# Reading substitutions at a nanobody interface

The starting design is a 126-residue nanobody set against a largely hydrophobic surface of a DUF3148 domain-containing protein from Cyanobacteriota. Every structure and binding outcome here is a computational prediction, and none comes from an assay.

Target: MDDLPVEVYLQPKEFLGKLKLVETPQPGQTLELEGRPYLILERRHCYHLKRGKYRLWRTVVQVQPAGDAMRWGDRWVVGDPQCAFNALSPLLRCALHPEGPCPGCPDRQPRTDRR

Starting design: QVQLQESGGGLVQAGGSLRLSCAASGSIFSILTMGWYRQAPGKEREFVAGIFGDGRTVYADSVKGRFTISRDNAKNTVYLQMNSLKPEDTAVYYCAVSALVPRRGGSPSFSVFTYWGQGTQVTVSS

A model of the two together, with the target as the first chain:
């Protein structure tokens, strides 16, 4: 499957860059641009009519910054990703203590699944 | 704003079952986690069960094997099936939802907030 070229905008007019993605981007997902994570807010597909057929010519996403997440494997994560209660999300630390802290947490349990 | 509607509590004999429901409504971009907590008289509120947006579930040790958390994404509703109930399960059960919601104000953006239900009483008689 060919990579999808995607234009990335922080605001309607602030172009951040272009990416090639394996899968179609969806609102609510996180993408990385220049070492920083962003939350996808909106996606538009633009088509043009060429020889009687509609062909995709632009995919545009509007994003916002995804906070203080750190890279963990192929994910962006806030908090302790080795804790069973961690949300594995750039937006939410965990189910028990959304605001943290994770160091010294009395409820920490080791994750038993393999990513 | 997000509102939570809890239901399903009540009085039940030991060994019995109850199913709690909690529906989230309002301006929600996405739900990040939903879960249940409980508080018995004279005790601190404790975690019972949670379900993340990707479907992973987590349980307190005291309820593993007896309670099952699930969700209906189309209805933004989380369920707690409680089987083999014990008198020690007697508590007020609270639904909690962490969600990405639109912020009010001049600049459009989204933020994560955690919302709590008003609680539903579960009483397990011996």
């Amino acid at each position: 499957m060919d990579d999808l070229p995607v234009e990335v905008y922080l605001q309607p007019k602030e172009f951040l860059g272009k990416l090639k993605l394996v899968e179609t981007p969806q609102p609510g997902q996180t993408l990385e641009l220049e070492g920083r994570p962003y939350l996808i807010l909106e996606r538009r597909h633009c088509y043009h009519l060429k020889r009687g057929k509609y062909r995709l010519w632009r995919t545009v996403v509007q994003v916002q910054p995804a906070g203080d997440a750190m890279r963990w494997g192929d994910r962006w994560v806030v908090g302790d990703p080795q804790c069973a209660f961690n949300a594995l999300s750039p937006l939410l630390r965990c189910a028990l203590h959304p605001e943290g802290p994770c160091p010294g947490c009395p409820d920490r349990q080791p994750r038993t699944d393999r990513r | 704003q997000v509102q939570l509607q809890e239901s399903g509590g009540g009085l039940v004999q030991a060994g019995g079952s109850l199913r709690l429901s909690c529906a989230a409504s309002g301006s929600i971009f996405s739900i990040l986690t939903m879960g249940w907590y409980r508080q018995a008289p004279g005790k601190e509120r404790e975690f019972v069960a949670g379900i993340f947006g990707d479907g992973r579930t987590v349980y307190a040790d005291s309820v593993k094997g007896r309670f099952t958390i699930s969700r209906d994404n189309a209805k933004n509703t989380v369920y707690l099936q409680m089987n083999s109930l014990k008198p020690e399960d007697t508590a007020v059960y609270y639904c909690a939802v962490s969600a990405l919601v639109p912020r009010r104000g001049g600049s459009p953006s989204f933020s994560v907030f955690t919302y709590w239900g008003q609680g539903t009483q579960v009483t397990v008689s011996s």

Numbering runs sequentially along each chain, without an antibody scheme. The binder's CDR1 lays F29 against target P27, G28 and L41, with L32 and T33 by target L92. In CDR2, F52, R56 and V58 cover target F85 through L88. CDR3 reaches target L39, L41, Q64, L91 and L92, while framework Y37 and F47 meet target A95, F85 and L96.

Each trial modifies the working design, the best so far. Substitutions always name binder residues.

## F52W/S98N/V112D

What happens with a larger CDR2 ring and an amide and acid in CDR3?

Result: A predicted loss, with no reliable pose. Charge may suit position 112 poorly, since valine lay against target L91, but the substitutions cannot be separated.

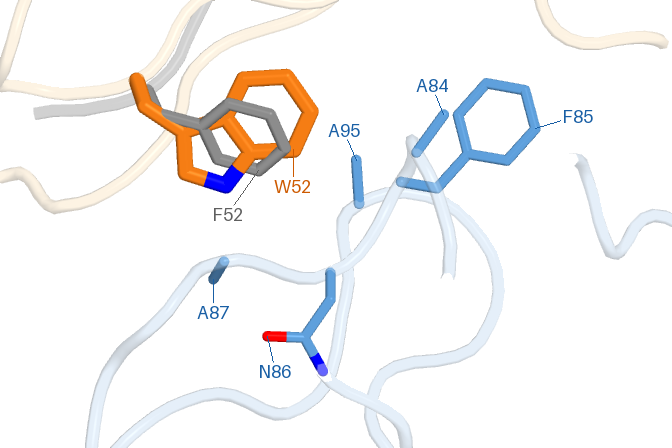
F52W overlaid on the earlier pose near target F85, N86, A87 and A95, with the old side chain gray, the new orange and the target blue. These views use one predicted model apiece and draw its polar contacts as dashes; the discussion ignores those that don't recur across predictions.

## F29W/V58N/F110L

How does the binder respond to tryptophan in CDR1, asparagine in CDR2 and leucine in CDR3?

Result: The calculation disfavors the set and cannot place it confidently. Polar asparagine may replace valine poorly against target F85, though both phenylalanines also gave up their rings beside target L41.

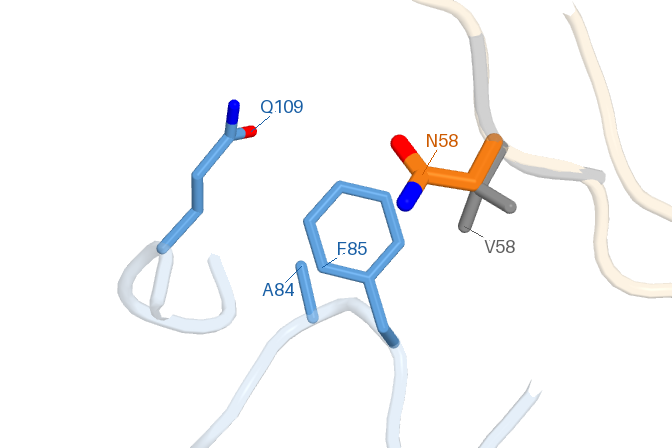
V58N overlaid on the earlier pose near target A84 and F85.

## T33Y

What does exchanging a small CDR1 threonine for tyrosine do?

Result: A large predicted gain, and T33Y enters the working design. Threonine touched target L92; tyrosine also reaches A95, plausibly covering more nonpolar surface. Elsewhere, binder P108 picks up target Q11.

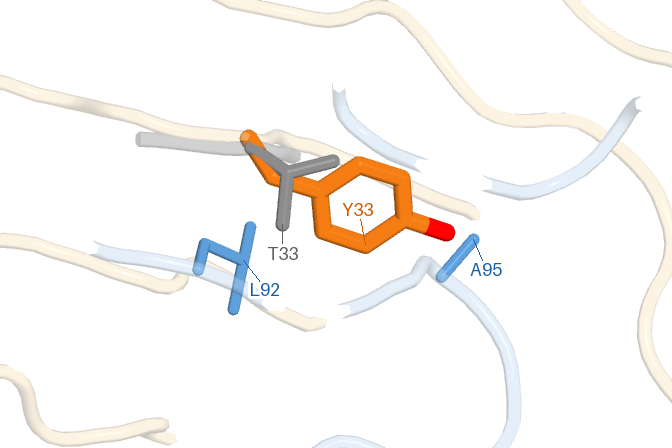
T33Y beside target L92 and A95.

## F29Y/F52L/F110I

What follows when a phenylalanine in each CDR is replaced?

Result: This is a predicted loss. Y29 leaves target P27 and G28 and only grazes L41, while L52 keeps A87 but loses N86 and A95. I110 adds target L39, and binder Y33 gains contacts, apparently too little to compensate.

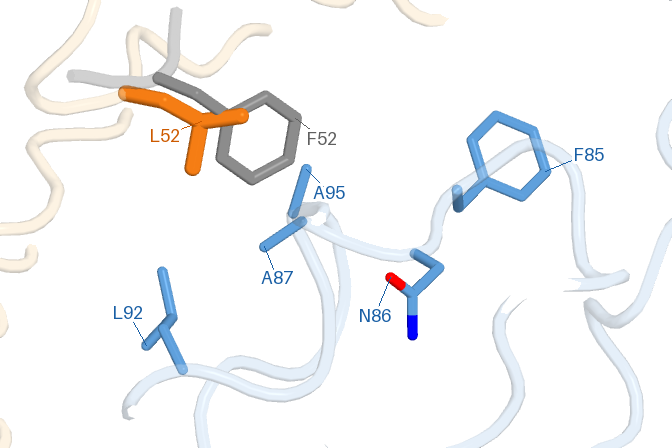
F52L near target F85, N86, A87, L92 and A95.

## S98H

How does histidine compare with serine at this CDR3 position?

Result: The prediction is essentially unchanged, so serine stays. Histidine extends beyond target L92 to A95 and P98 and hydrogen-bonds to the A95 backbone. Binder Y33 loses target L92, which may offset those additions.

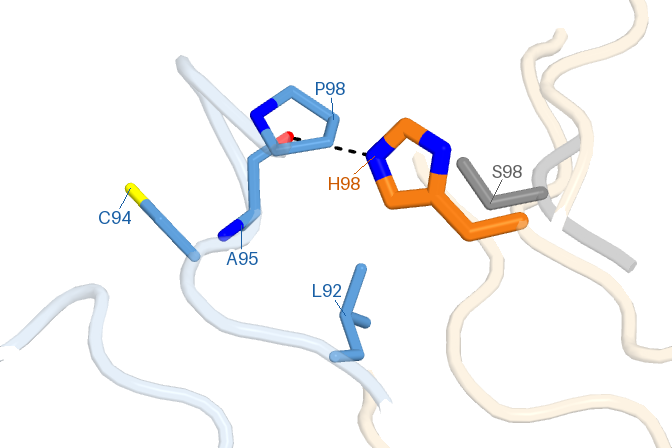
S98H near target L92, A95 and P98.

## V58S/S98P/L100S

What comes of serines in CDR2 and CDR3, together with a CDR3 proline?

Result: A large predicted loss, leaving no dependable pose. The serines remove hydrophobic groups that met target F85 and L39, and proline restricts the backbone; any of these could contribute.

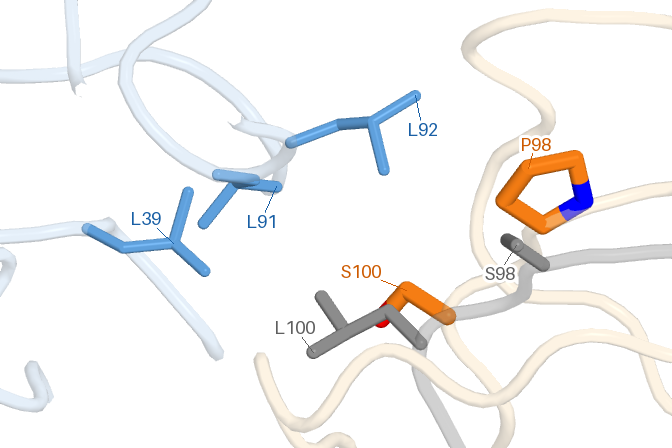
S98P and L100S near target L39, L91 and L92.

## F52V/V58M/P108L

How do valine and methionine in CDR2 combine with leucine in CDR3?

Result: The combination is strongly disfavored by the calculation. V52 retains only target A87, and binder R56 loses its hydrogen bond to the N86 backbone. M58 newly reaches target A95 and L108 reaches L41, so the thinner coverage around N86 is a likelier cause.

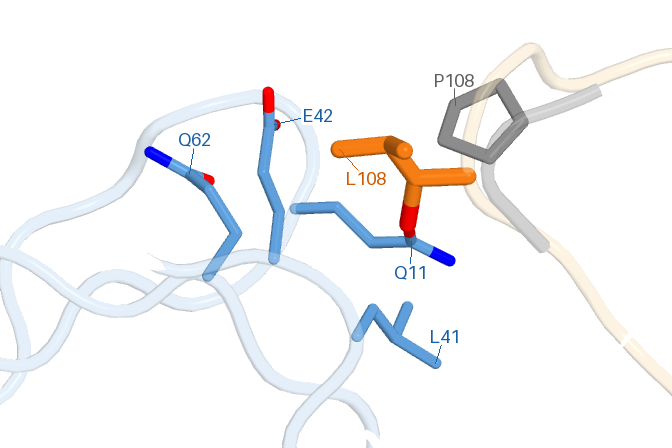
P108L near target Q11 and L41.

## F29W/S98T/F110W

What is the effect of tryptophans in CDR1 and CDR3, with threonine at 98?

Result: The outcome is a predicted loss. W29 makes no lasting target contact. W110 spreads to target L39 and L91 but loses the backbone hydrogen bond to Q64, while T98 still meets L92. The bigger rings may fit these sites poorly.

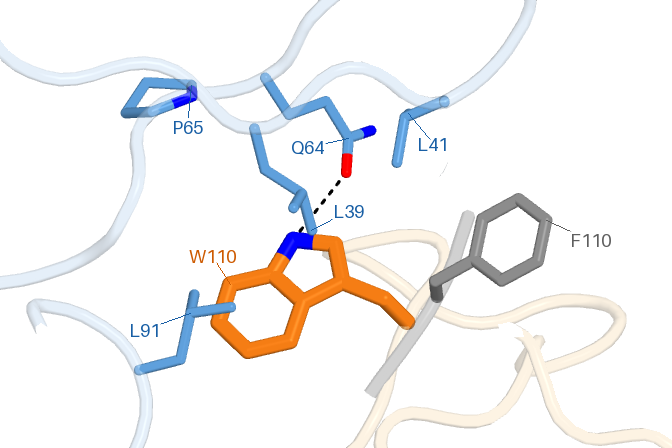
F110W near target L39, L41, Q64 and L91.

## S98H/P108K/F110M

What if histidine at 98 comes with lysine and methionine farther along CDR3?

Result: The calculation favors this set, and all three are carried forward. H98 again bonds to the target A95 backbone, K108 keeps Q11, and M110 keeps the backbone bond to Q64 while giving up L41. S98H alone was neutral, suggesting that the other substitutions or the combination matter, though the contacts do not show how.

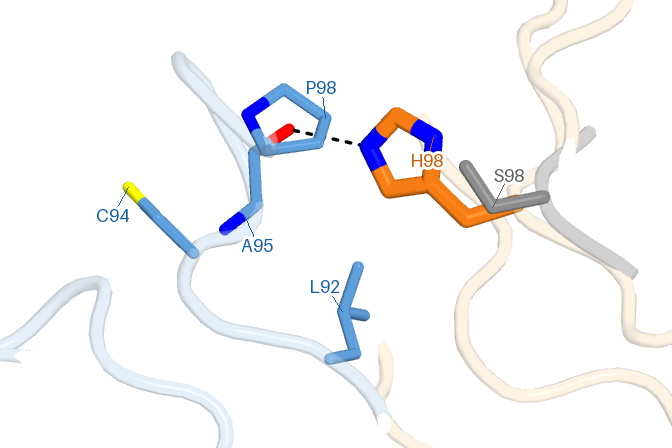
S98H beside target L92, A95 and P98.

## Y33I

How does a branched aliphatic side chain compare with the CDR1 tyrosine?

Result: This single substitution brings a large predicted loss. Isoleucine touches target A95 and regains L92, but binder H98 loses A95 and P98, hydrogen bond included. The tyrosine ring may help position that histidine.

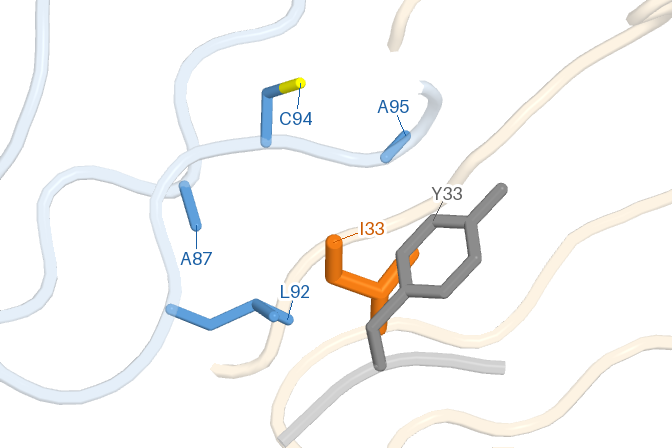
Y33I near target L92 and A95.

## V58F/H98M/T114G

What happens with a ring added in CDR2, and methionine and glycine in CDR3?

Result: The calculation heavily disfavors them. M98 keeps target L92 and P98 but loses A95, lacking histidine's hydrogen-bonding nitrogens. F58 still meets target F85, and G114 gives up a faint touch on P98. Crowding or added flexibility could also contribute.

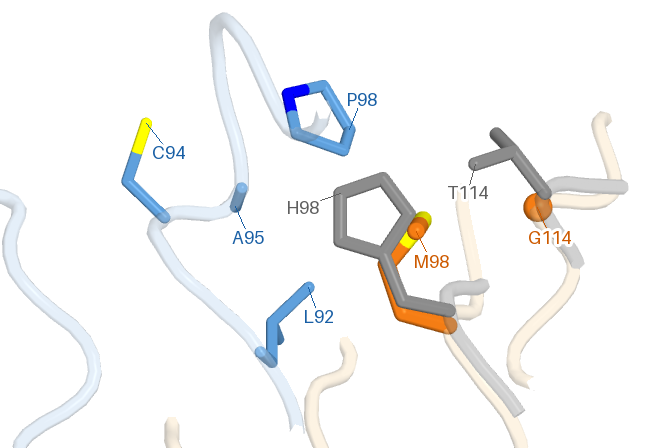
H98M and T114G near target L92, A95 and P98.

## L32I/Y33G/T114Y

How do isoleucine and glycine in CDR1 fare alongside a CDR3 tyrosine?

Result: The predicted loss is large. I32 preserves contact with target L91 and L92, and Y114 finds no stable partner. G33 gives up target A95, as does binder H98, consistent with tyrosine supporting its neighbor.

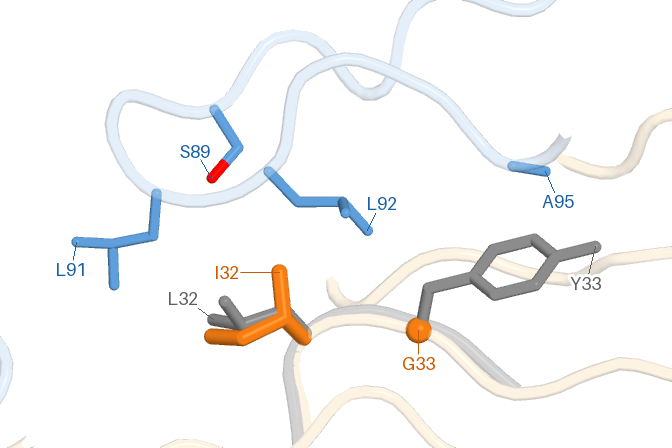
L32I and Y33G near target L91, L92 and A95.

## L32M/Y33G/K108A

What if that glycine is paired with methionine in CDR1 and alanine in CDR3?

Result: Another large predicted loss. M32 holds target L91 and L92, while A108 only brushes Q11 and L41. Binder H98 again loses its hydrogen bond, pointing toward the shared Y33G without isolating it.

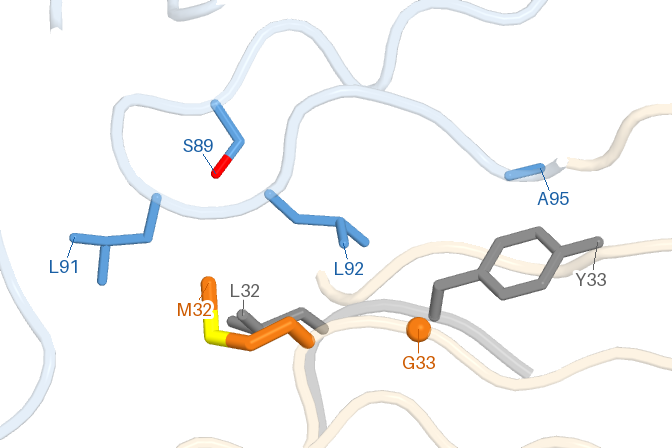
L32M and Y33G near target L91, L92 and A95.

## F52N/L100Y/V112T

What do asparagine in CDR2 and hydroxyl-bearing side chains in CDR3 bring?

Result: They are strongly disfavored by the calculation, and the pose is uncertain. Asparagine probably cannot replace a ring spanning target F85, N86, A87 and A95, but the changes beside L39 and L91 may matter too.

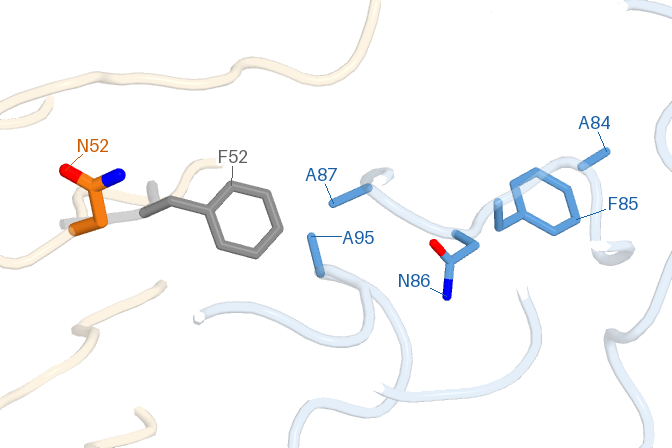
F52N near target F85, N86, A87 and A95.

## S109T/V112L/F113K

How do two slightly larger side chains and a lysine affect CDR3?

Result: A predicted gain, and the working design takes all three. Serine only skimmed target Q64, whereas T109 rests against Q11 and Q64. L112 turns valine's marginal touch on target L92 into proper packing. Position 113 has no steady contact either way, so lysine may simply suit solvent exposure. Individual contributions remain unresolved.

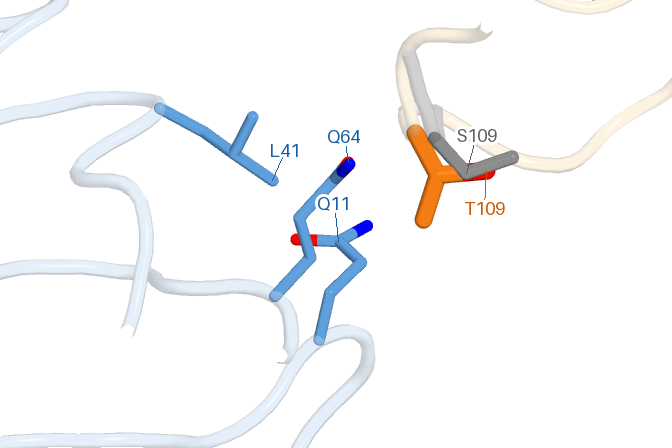
S109T near target Q11, L41 and Q64.

## V58F/T109H/M110H

What comes of phenylalanine in CDR2 with adjacent histidines in CDR3?

Result: The calculation gives a large predicted loss. F58 shifts from target F85 to A95, and binder F52 and R56 both lose target N86, perhaps through crowding. H109 leaves target Q64 and scarcely reaches Q11, although H110 keeps the Q64 backbone bond and adds L41.

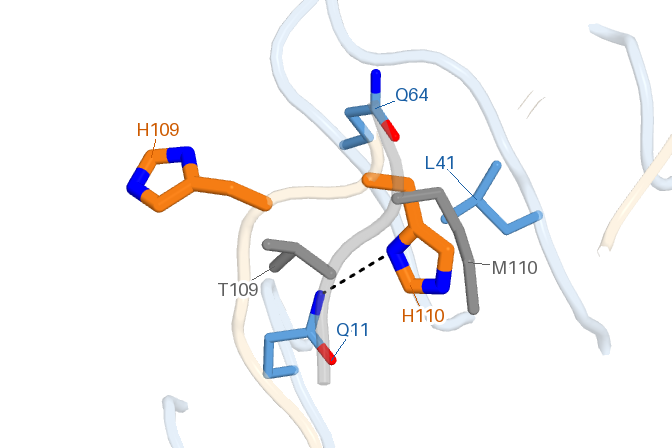
T109H and M110H near target Q11, L41 and Q64, with the old binder overlaid on the new pose.

## Y33L/V58P/H98S

What happens with leucine in CDR1, proline in CDR2 and serine restored in CDR3?

Result: This set is disfavored by the calculation. L33 touches target L92 and A95, and P58 keeps F85, but S98 loses the A95 hydrogen bond and only grazes L92 and P98. Aliphatic contact at 33 again seems not to replace tyrosine.

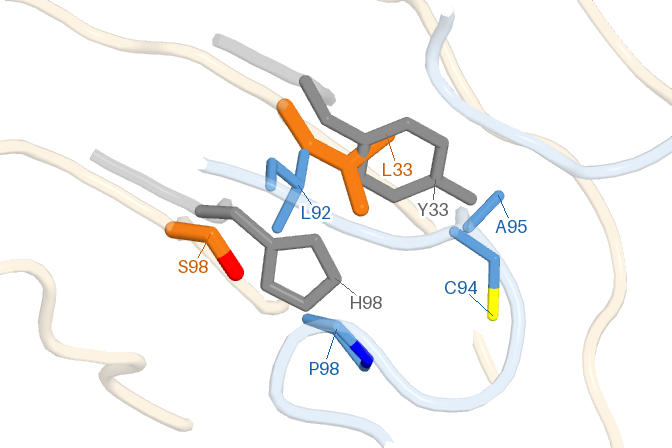
Y33L and H98S near target L92, A95 and P98.

## What the target wants

The best design carries T33Y/S98H/P108K/S109T/F110M/V112L/F113K. It shows a large predicted gain over the start, with a confidently modelled interface.

Final design: QVQLQESGGGLVQAGGSLRLSCAASGSIFSILYMGWYRQAPGKEREFVAGIFGDGRTVYADSVKGRFTISRDNAKNTVYLQMNSLKPEDTAVYYCAVHALVPRRGGSKTMSLKTYWGQGTQVTVSS

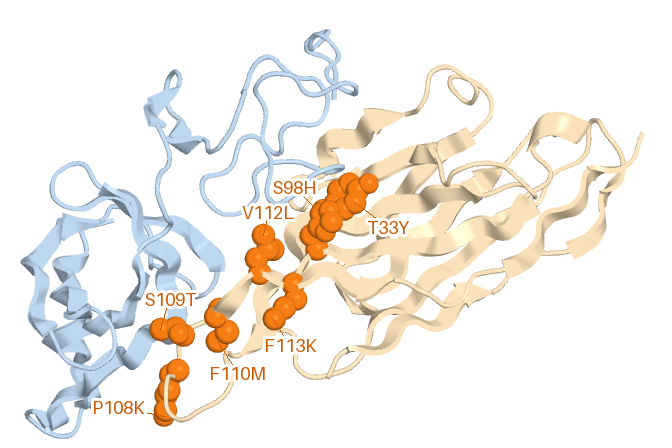
The final complex, with the target pale blue, the binder pale orange and side chains differing from the start as orange spheres.

The predictions most clearly favor tyrosine at binder position 33, against target A95, as single substitutions show. Beside it, H98 hydrogen-bonds to the A95 backbone, though it brings no gain alone.

Evidence elsewhere comes from grouped substitutions. It favors keeping phenylalanine at 29, by target L41, and at 52, across N86, A87 and A95. Compact, nonpolar V58 suits target F85, and leucines at 32, 100 and 112 cover target L91, L39 and L92. K108, T109 and M110 line target Q11 and Q64, with a backbone hydrogen bond from 110. Binder Y37, F47 and R56 also carry the interface but were never varied.

The predictions advise against shrinking 33 or 52, enlarging 29 or 58, and placing small polar or charged groups at 52, 58, 100 or 112. They favor side chains that fit while preserving their neighbors' contacts.